# Design review: a minibinder against Neisseria gonorrhoeae RecX

The site on the regulatory protein RecX from Neisseria gonorrhoeae posed a problem of mixed chemistry. Methionine, leucine and aromatic side chains lay among charged and polar groups on helices and loops. A binder had to cover this surface while compensating any polar groups it removed from water.

Target sequence: MKPQKSLRARAMDILSRQEVSRIGLKRKLAPHAESEEELENVLNEFAERNWQSDLRYAEAYIRSKSRKHGSLRLKQALAQQGIDEKTSRNLLPDRSSEKQAAIAVLRKKFKHPAANLKEKQKQARFLAYRGFDADTVQTALKHAWDENWEDSC

Starting 86-residue binder: SNIEKKKLTLTRGDQSVTAEIERNKDTGTHMLDLQFSKSGITPNALIAKMPPDITDEKIKEIMEKIIESGKLDDFAEIRAIVKEYQ

A model of the two together, with the target as the first chain:
Amino acid sequence: MKPQKSLRARAMDILSRQEVSRIGLKRKLAPHAESEEELENVLNEFAERNWQSDLRYAEAYIRSKSRKHGSLRLKQALAQQGIDEKTSRNLLPDRSSEKQAAIAVLRKKFKHPAANLKEKQKQARFLAYRGFDADTVQTALKHAWDENWEDSC
Amino acid sequence: SNIEKKKLTLTRGDQSVTAEIERNKDTGTHMLDLQFSKSGITPNALIAKMPPDITDEKIKEIMEKIIESGKLDDFAEIRAIVKEYQ
């Protein structure tokens, strides 16, 4: 009797539920692999079959996170998953969408514009922690409560 | 072997969806391997575990919905369609 689930079957279960990067799949499978060769063979098969795709993982990640996080944090997270910088940059939201995301999260967190320098610094640090770049932070601080502002592209 | 395989293909215009269904008789597990393509986009694939009682008619419904969506370059949409049958 052989009740033990194979490495390949474990990989299929993971990818049946979610997109994962190659590095992410490797990390999930490594505790169950009998050798590095077995692990690499499964990873290579799944990439060749297009069942695992770093590009699809990156696309899904950005779709899920871009409403609440800026490009700096998105790029850092993808780099930690082995996604190259050019691929990450090509998938990031455009500048207008990033500005709208920053404005939305700022308005959700804070009830009104900063009344003094200390409050402005707190709002800026919040947006910077979310990974918005300096230009986007300044745009959001300046315009988040400006009812007539429209990004002209 | 204890693995049963079946292949279904649906083509409409420049869109193509192929479903390979693999059933393990020992576990009763159904694995669906969808391969889909459209002119001007990179071919893609999706692997999914399906309920043991999934029918060929339901798999054909999945393939029709994918084709009718016209969104073969939107993998999240395709996964959402498949998830309705899981």
């Amino acid at each position: 009797m052989k009740p033990q689930k194979s490495l390949r079957a474990r990989a299929m279960d993971i990818l049946s539920r979610q997109e994962v990067s190659r590095i992410g799949l490797k990390r999930k499978l490594a505790p169950h692999a009998e050798s590095e060769e077995e692990l690499e063979n499964v990873l290579n098969e799944f990439a060749e079959r297009n069942w695992q795709s770093d590009l699809r993982y990156a696309e899904a990640y950005i779709r899920s996170k871009s409403r609440k996080h800026g490009s700096l944090r998105l790029k850092q997270a993808l780099a930690q998953q082995g996604i190259d910088e050019k691929t990450s940059r090509n998938l990031l939201p455009d500048r207008s969408s990033e500005k709208q995301a920053a404005i939305a999260v700022l308005r959700k967190k804070f009830k009104h514009p900063a009344a003094n320098l200390k409050e402005k610094q707190k709002q800026a640090r919040f947006l910077a922690y979310r990974g918005f770049d300096a230009d986007t932070v300044q745009t959001a601080l300046k315009h988040a409560w400006d009812e007539n502002w429209e990004d002209s592209c | 072997s204890n693995i049963e395989k079946k292949k279904l293909t649906l083509t409409r215009g420049d869109q193509s969806v192929t479903a390979e269904i693999e059933r393990n008789k020992d576990t009763g597990t159904h694995m669906l391997d969808l391969q889909f393509s459209k002119s001007g986009i990179t071919p893609n694939a999706l692997i999914a575990k399906m309920p043991p009682d999934i029918t060929d008619e339901k798999i054909k419904e999945i393939m029709e919905k994918i084709i009718e969506s016209g969104k073969l370059d939107d993998f999240a949409e395709i996964r959402a369609i498949v998830k309705e049958y899981q």

All structures and binding outcomes here were computed, and only experiments could confirm them.

At the start, the binder's strands 3 and 4 lay against target M12, L15, N50 and W51, while its helix 2 reached target E19 and R56. In each round, a script made replacements in the incumbent, the best design so far.

## Strand 3 and the helix 2 region

Round 1 combined D to M at position 33, on strand 3, with D to N at position 74, in a loop. Binder D33 had formed a salt bridge with target R49 and had both hydrogen-bonded to and rested against target W51. Binder D74 had paired with target R63.

The design came out ahead in the prediction and became the incumbent. Binder M33 lay against target M12 and W51, N74 had no lasting partner, and binder E22 gained a salt bridge with target R8. A nonpolar side chain plausibly suited the methionine and tryptophan better than a carboxylate, although neither replacement was tested alone.

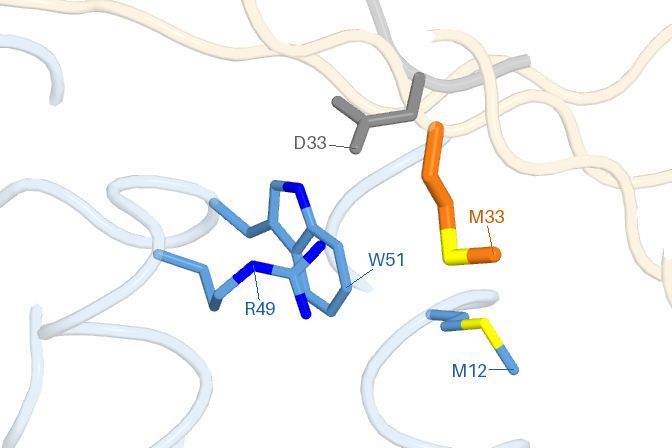
D to M at position 33 beside target M12, R49 and W51, with the old side chain gray, the new one orange and target residues blue. Dashes in these pictures mark polar contacts in a single prediction; a bond that most other predictions lack is treated as absent in the text.

Round 2 changed K to E at position 7 on strand 1, Q to H at position 35 on strand 3, and F to N at position 75 on helix 2. Binder K7 had made no steady contact, Q35 had hydrogen-bonded to target R49, including its backbone, and F75 had leaned on target R56.

This variant ranked higher, and all three replacements were carried forward. Binder H35 kept the backbone bond and added packing against target W51, while binder N75 hydrogen-bonded to target E19. Binder E7 remained unengaged. Either new contact could have helped, but their contributions could not be separated.

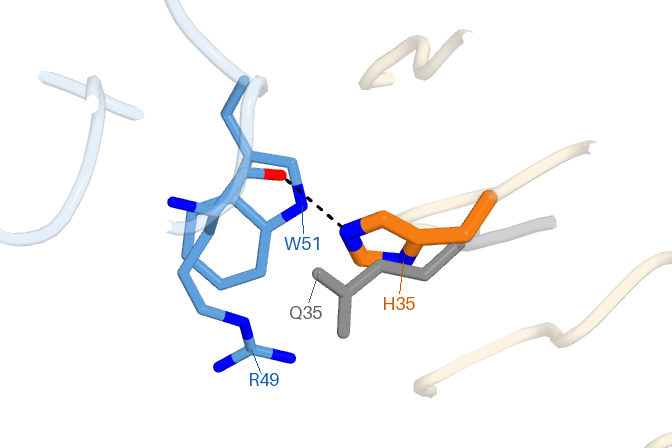
Q to H at position 35, with target R49 and W51.

Round 3 tried M to N at position 31, where the strand 3 methionine had touched target M12. The prediction was about level, so the incumbent stayed. The asparagine still reached target M12, suggesting that this contact did not require a long nonpolar side chain.

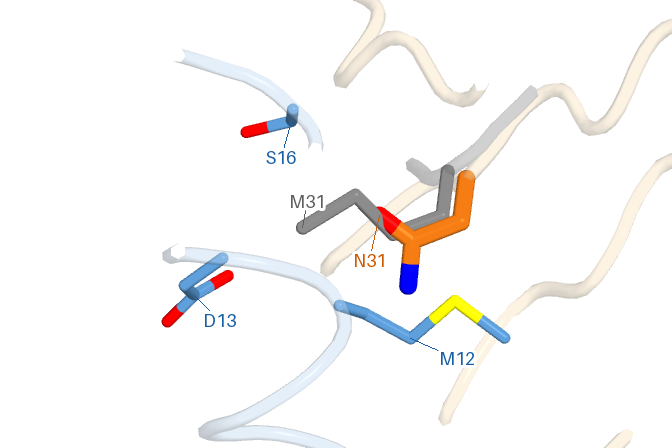
M to N at position 31, with target M12, D13 and S16.

Round 4 made the replacement H to W at position 35, whose histidine had bonded to the backbone of target R49 and lain against target W51. It ranked lower and was dropped. The tryptophan preserved both contacts and also pressed against target R49, while binder R79 lost its hydrogen bond to the backbone of target L15. The larger ring may have shifted the binder, but that bond also vanished in the neutral round 3, so the contacts did not explain the decline.

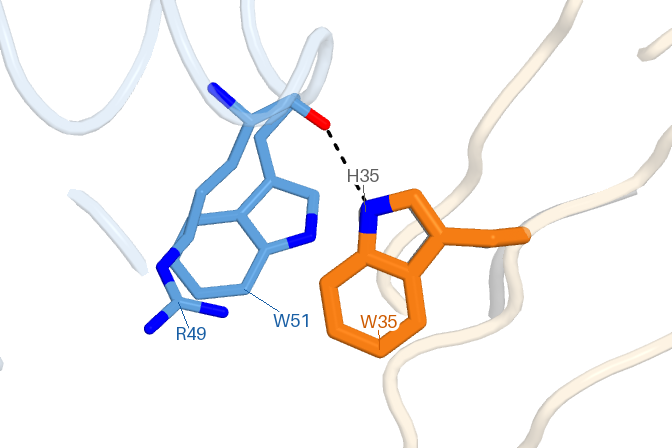
H to W at position 35, with target R49 and W51.

## Strand 2 and the contacts on the rim

Round 5 paired E to F at position 22, on strand 2, with P to F at position 43, in a loop. Binder E22 had formed a salt bridge with target R8, and the backbone of binder P43 had hydrogen-bonded to target N50.

The pair came out far behind in the prediction and was discarded. Binder F22 touched target M12, but F43 found no stable partner, and binder E20 and H35 lost their polar links to target R49. Trading several polar interactions for nonpolar contact probably hurt, as might losing proline's restraint on the loop.

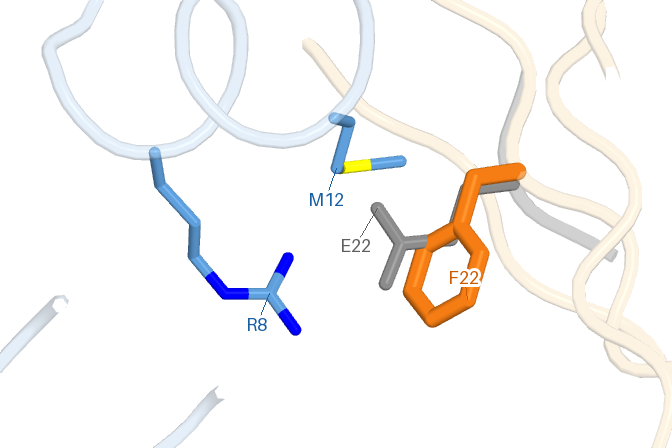
E to F at position 22, with target R8 and M12.

Round 6 introduced E to W at position 20, on strand 2, and R to K at position 79, on helix 2. Binder E20 had paired with target R49, and binder R79 had hydrogen-bonded to the backbone of target L15 and S16.

The result ranked far lower, leaving the incumbent in place. Binder W20 settled against target W51, while binder H35 lost its contacts with target R49 and W51. Binder K79 formed a salt bridge with target E19 in place of the backbone bonds, and binder N75 lost its bond to that glutamate. The tryptophan may have displaced the histidine, and lysine probably could not reproduce arginine's spread of hydrogen-bond donors.

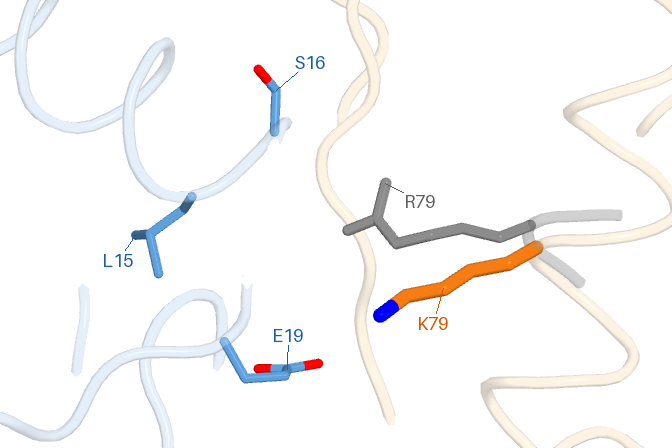
R to K at position 79, with target L15, S16 and E19.

## The sheet facing target M12, N50 and W51

Round 7 tested H to D at position 35, removing the ring that had met target W51 and the backbone of target R49. The ranking was essentially unchanged, and histidine was retained. The aspartate made a salt bridge with target R49 and a hydrogen bond to target W51, apparently a fair exchange for the lost contacts.

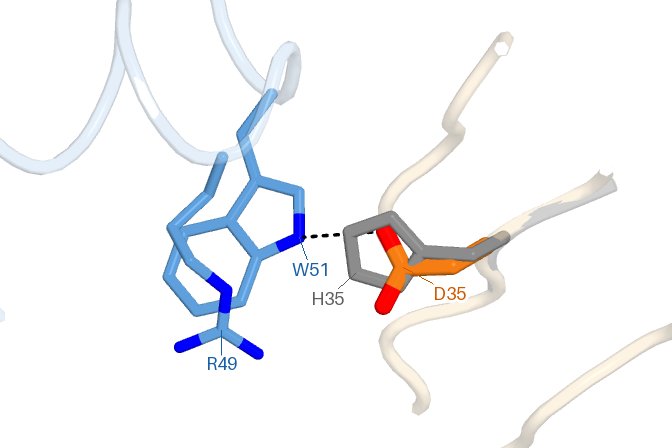
H to D at position 35, with target R49 and W51.

Round 8 changed M to P at position 33, where methionine had rested on target M12 and W51. It came out slightly ahead in the prediction and became the incumbent. Proline touched the same residues. Binder R79 gained a salt bridge with target E19, while binder E22 lost its own with target R8. The compact ring may have supplied similar packing with less flexibility, though so small a gain supported no firm explanation.

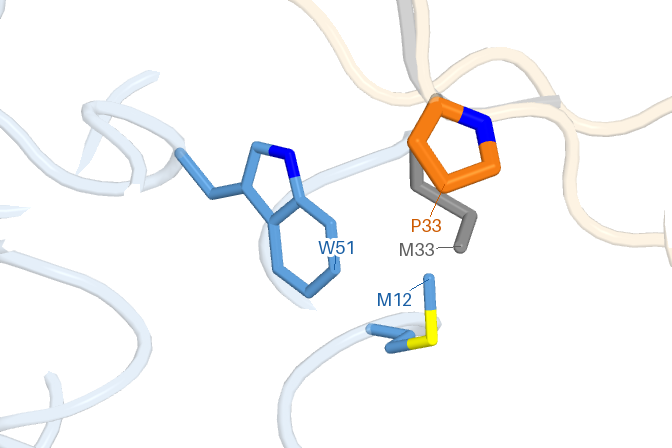
M to P at position 33, with target M12 and W51.

Round 9 tried N to S at position 44, on strand 4, where asparagine had by then only grazed target N50 and R56. The two designs ranked about equally, and the replacement was not kept. Serine was similarly peripheral, suggesting that this side chain contributed little.

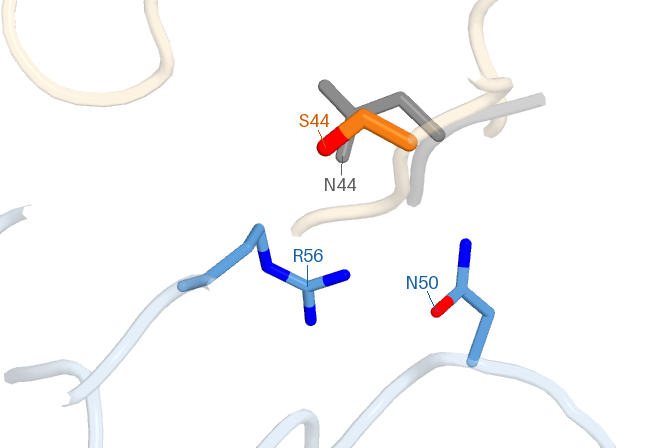
N to S at position 44, with target N50 and R56.

Round 10 made the replacement M to Y at position 31, whose methionine had lain against target M12 and D13. The prediction was roughly a tie, so methionine stayed. Tyrosine kept those contacts, reached target S16 and hydrogen-bonded to target D13. However, binder P33 lost contact with target M12, and binder I47 with target S16, so the gains may have come at its neighbors' expense.

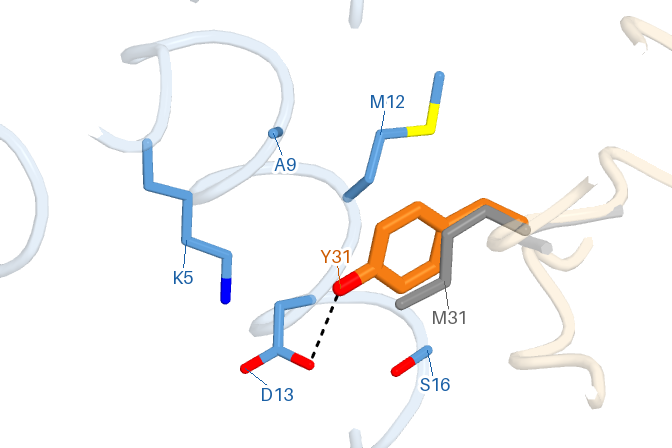
M to Y at position 31, with target K5, A9, M12, D13 and S16.

## Across the sheet and helix 2

Round 11 combined N to D at position 24, H to P at position 35 and A to S at position 76. Binder N24 on strand 2 and A76 on helix 2 had lacked steady contacts, whereas H35 had packed against and hydrogen-bonded to target W51.

The combination ranked far lower and was set aside. The binder could not be placed reliably, so no new contacts could be read. Proline lacks a backbone NH and might have disturbed strand 3 here, despite being accepted at position 33, but its effect was not isolated.

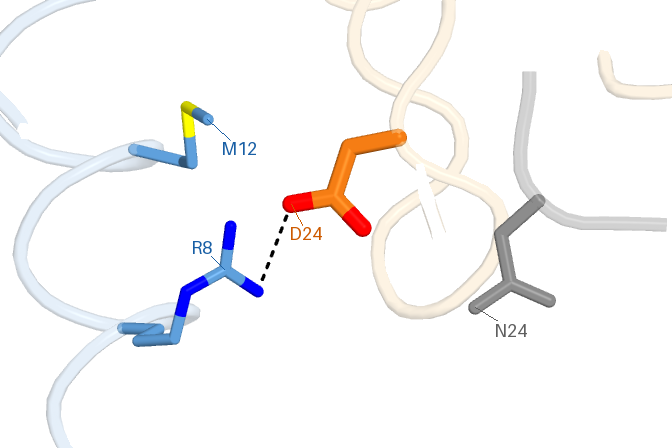
N to D at position 24, with target R8 and M12 and the old binder laid onto the new pose.

Round 12 changed I to H at position 47 and N to Y at position 75. From strand 4, binder I47 had contacted target M12, L15, S16 and W51, while binder N75 had bonded to target E19.

This design fell far behind in the prediction and was not kept. Its position on the target was uncertain. A polar ring probably fitted the largely nonpolar patch poorly, although the bulky tyrosine could also have contributed.

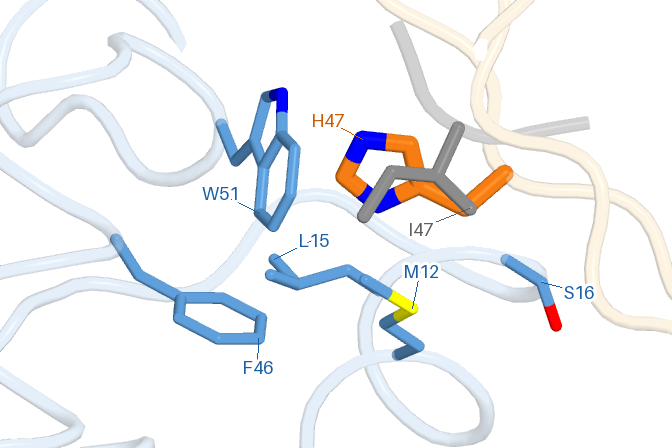
I to H at position 47, with target M12, L15, S16, F46 and W51.

Round 13 brought together P to L at position 33, A to E at position 45 and R to Y at position 79. Binder P33 had touched target M12 and W51, and binder A45, on strand 4, had sat against target N50. Binder R79 had engaged target Q18, E19 and the L15 backbone.

The variant ranked far lower and was discarded, with no dependable binding arrangement. Plausible causes were crowding by the charged glutamate and loss of the arginine's polar network.

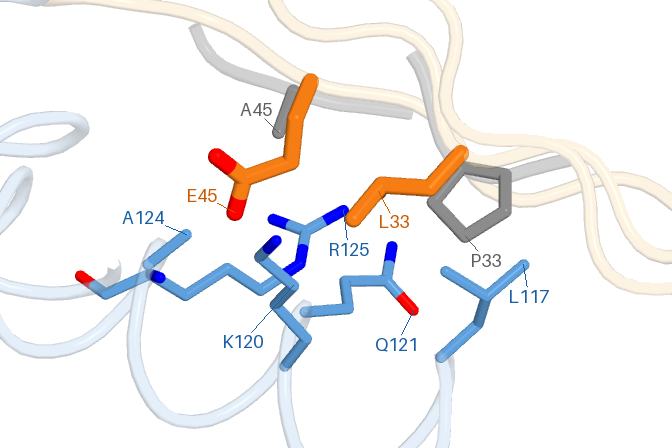
A to E at position 45 and P to L at position 33, with target L117, K120, Q121, A124 and R125 and the old binder laid onto the new pose.

Round 14 introduced P to W at position 33, A to R at position 45 and I to K at position 47. Between them, the old residues had covered target M12, L15, S16, N50 and W51.

The prediction put this design far behind, and the incumbent stood. No trustworthy placement emerged. Added bulk and positive charge probably suited neither the nonpolar patch nor the target arginines around it, but no single replacement could be blamed.

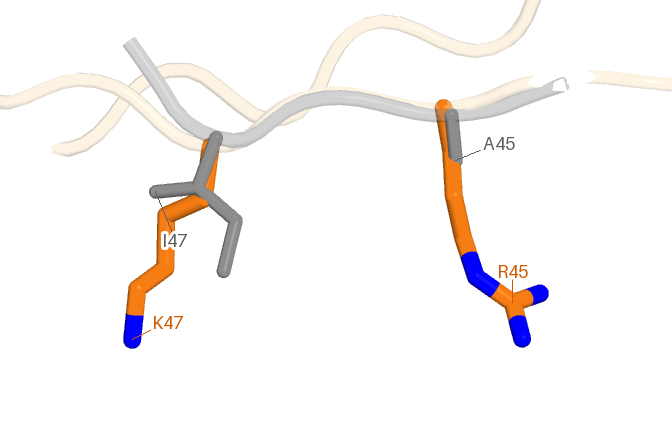
I to K at position 47 and A to R at position 45, with no target residue close enough to be drawn.

Round 15 tested P to L at position 33 alone, where proline had contacted target M12 and W51. It ranked on a par with the incumbent, which was retained. Leucine covered the same residues, suggesting that nonpolar contact mattered more than proline's ring. The decline in round 13 therefore probably arose from its other replacements or from the combination.

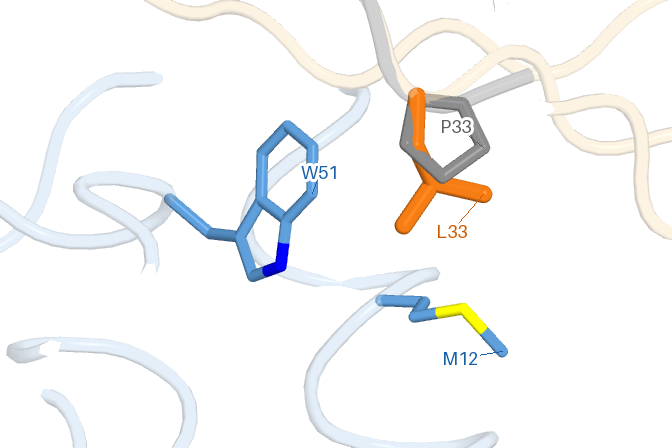
P to L at position 33, with target M12 and W51.

## The whole interface

The best design overall came from round 8: SNIEKKELTLTRGDQSVTAEIERNKDTGTHMLPLHFSKSGITPNALIAKMPPDITDEKIKEIMEKIIESGKLDNNAEIRAIVKEYQ

It carried K to E at position 7, D to P at position 33, Q to H at position 35, D to N at position 74 and F to N at position 75. It ranked far higher than the start, and its interface was predicted with moderate confidence.

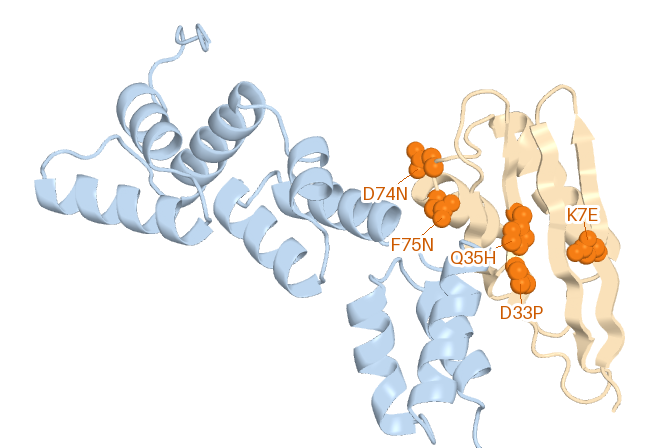
The final complex, with the target pale blue, the binder pale orange and side chains that differ from the start as orange spheres.

The predictions favored a nonpolar center over target M12, L15 and W51, with isoleucine at binder position 47 and proline, leucine or methionine at 33, beside a small alanine at 45. Histidine or aspartate served at binder position 35, whereas tryptophan ranked lower. Binder positions 31 and 44 tolerated the replacements tried.

Around that center, the favored design paired binder E20 with target R49, binder K49 with target D13, and the backbone of binder P43 with target N50. Binder N75 and R79 engaged target E19, and the arginine also bonded to the backbone of target L15. The predictions argued against charged or bulky polar residues at binder positions 45 and 47, proline at 35, and aromatics in place of the rim's polar contacts, although each of these warnings rested on combined replacements.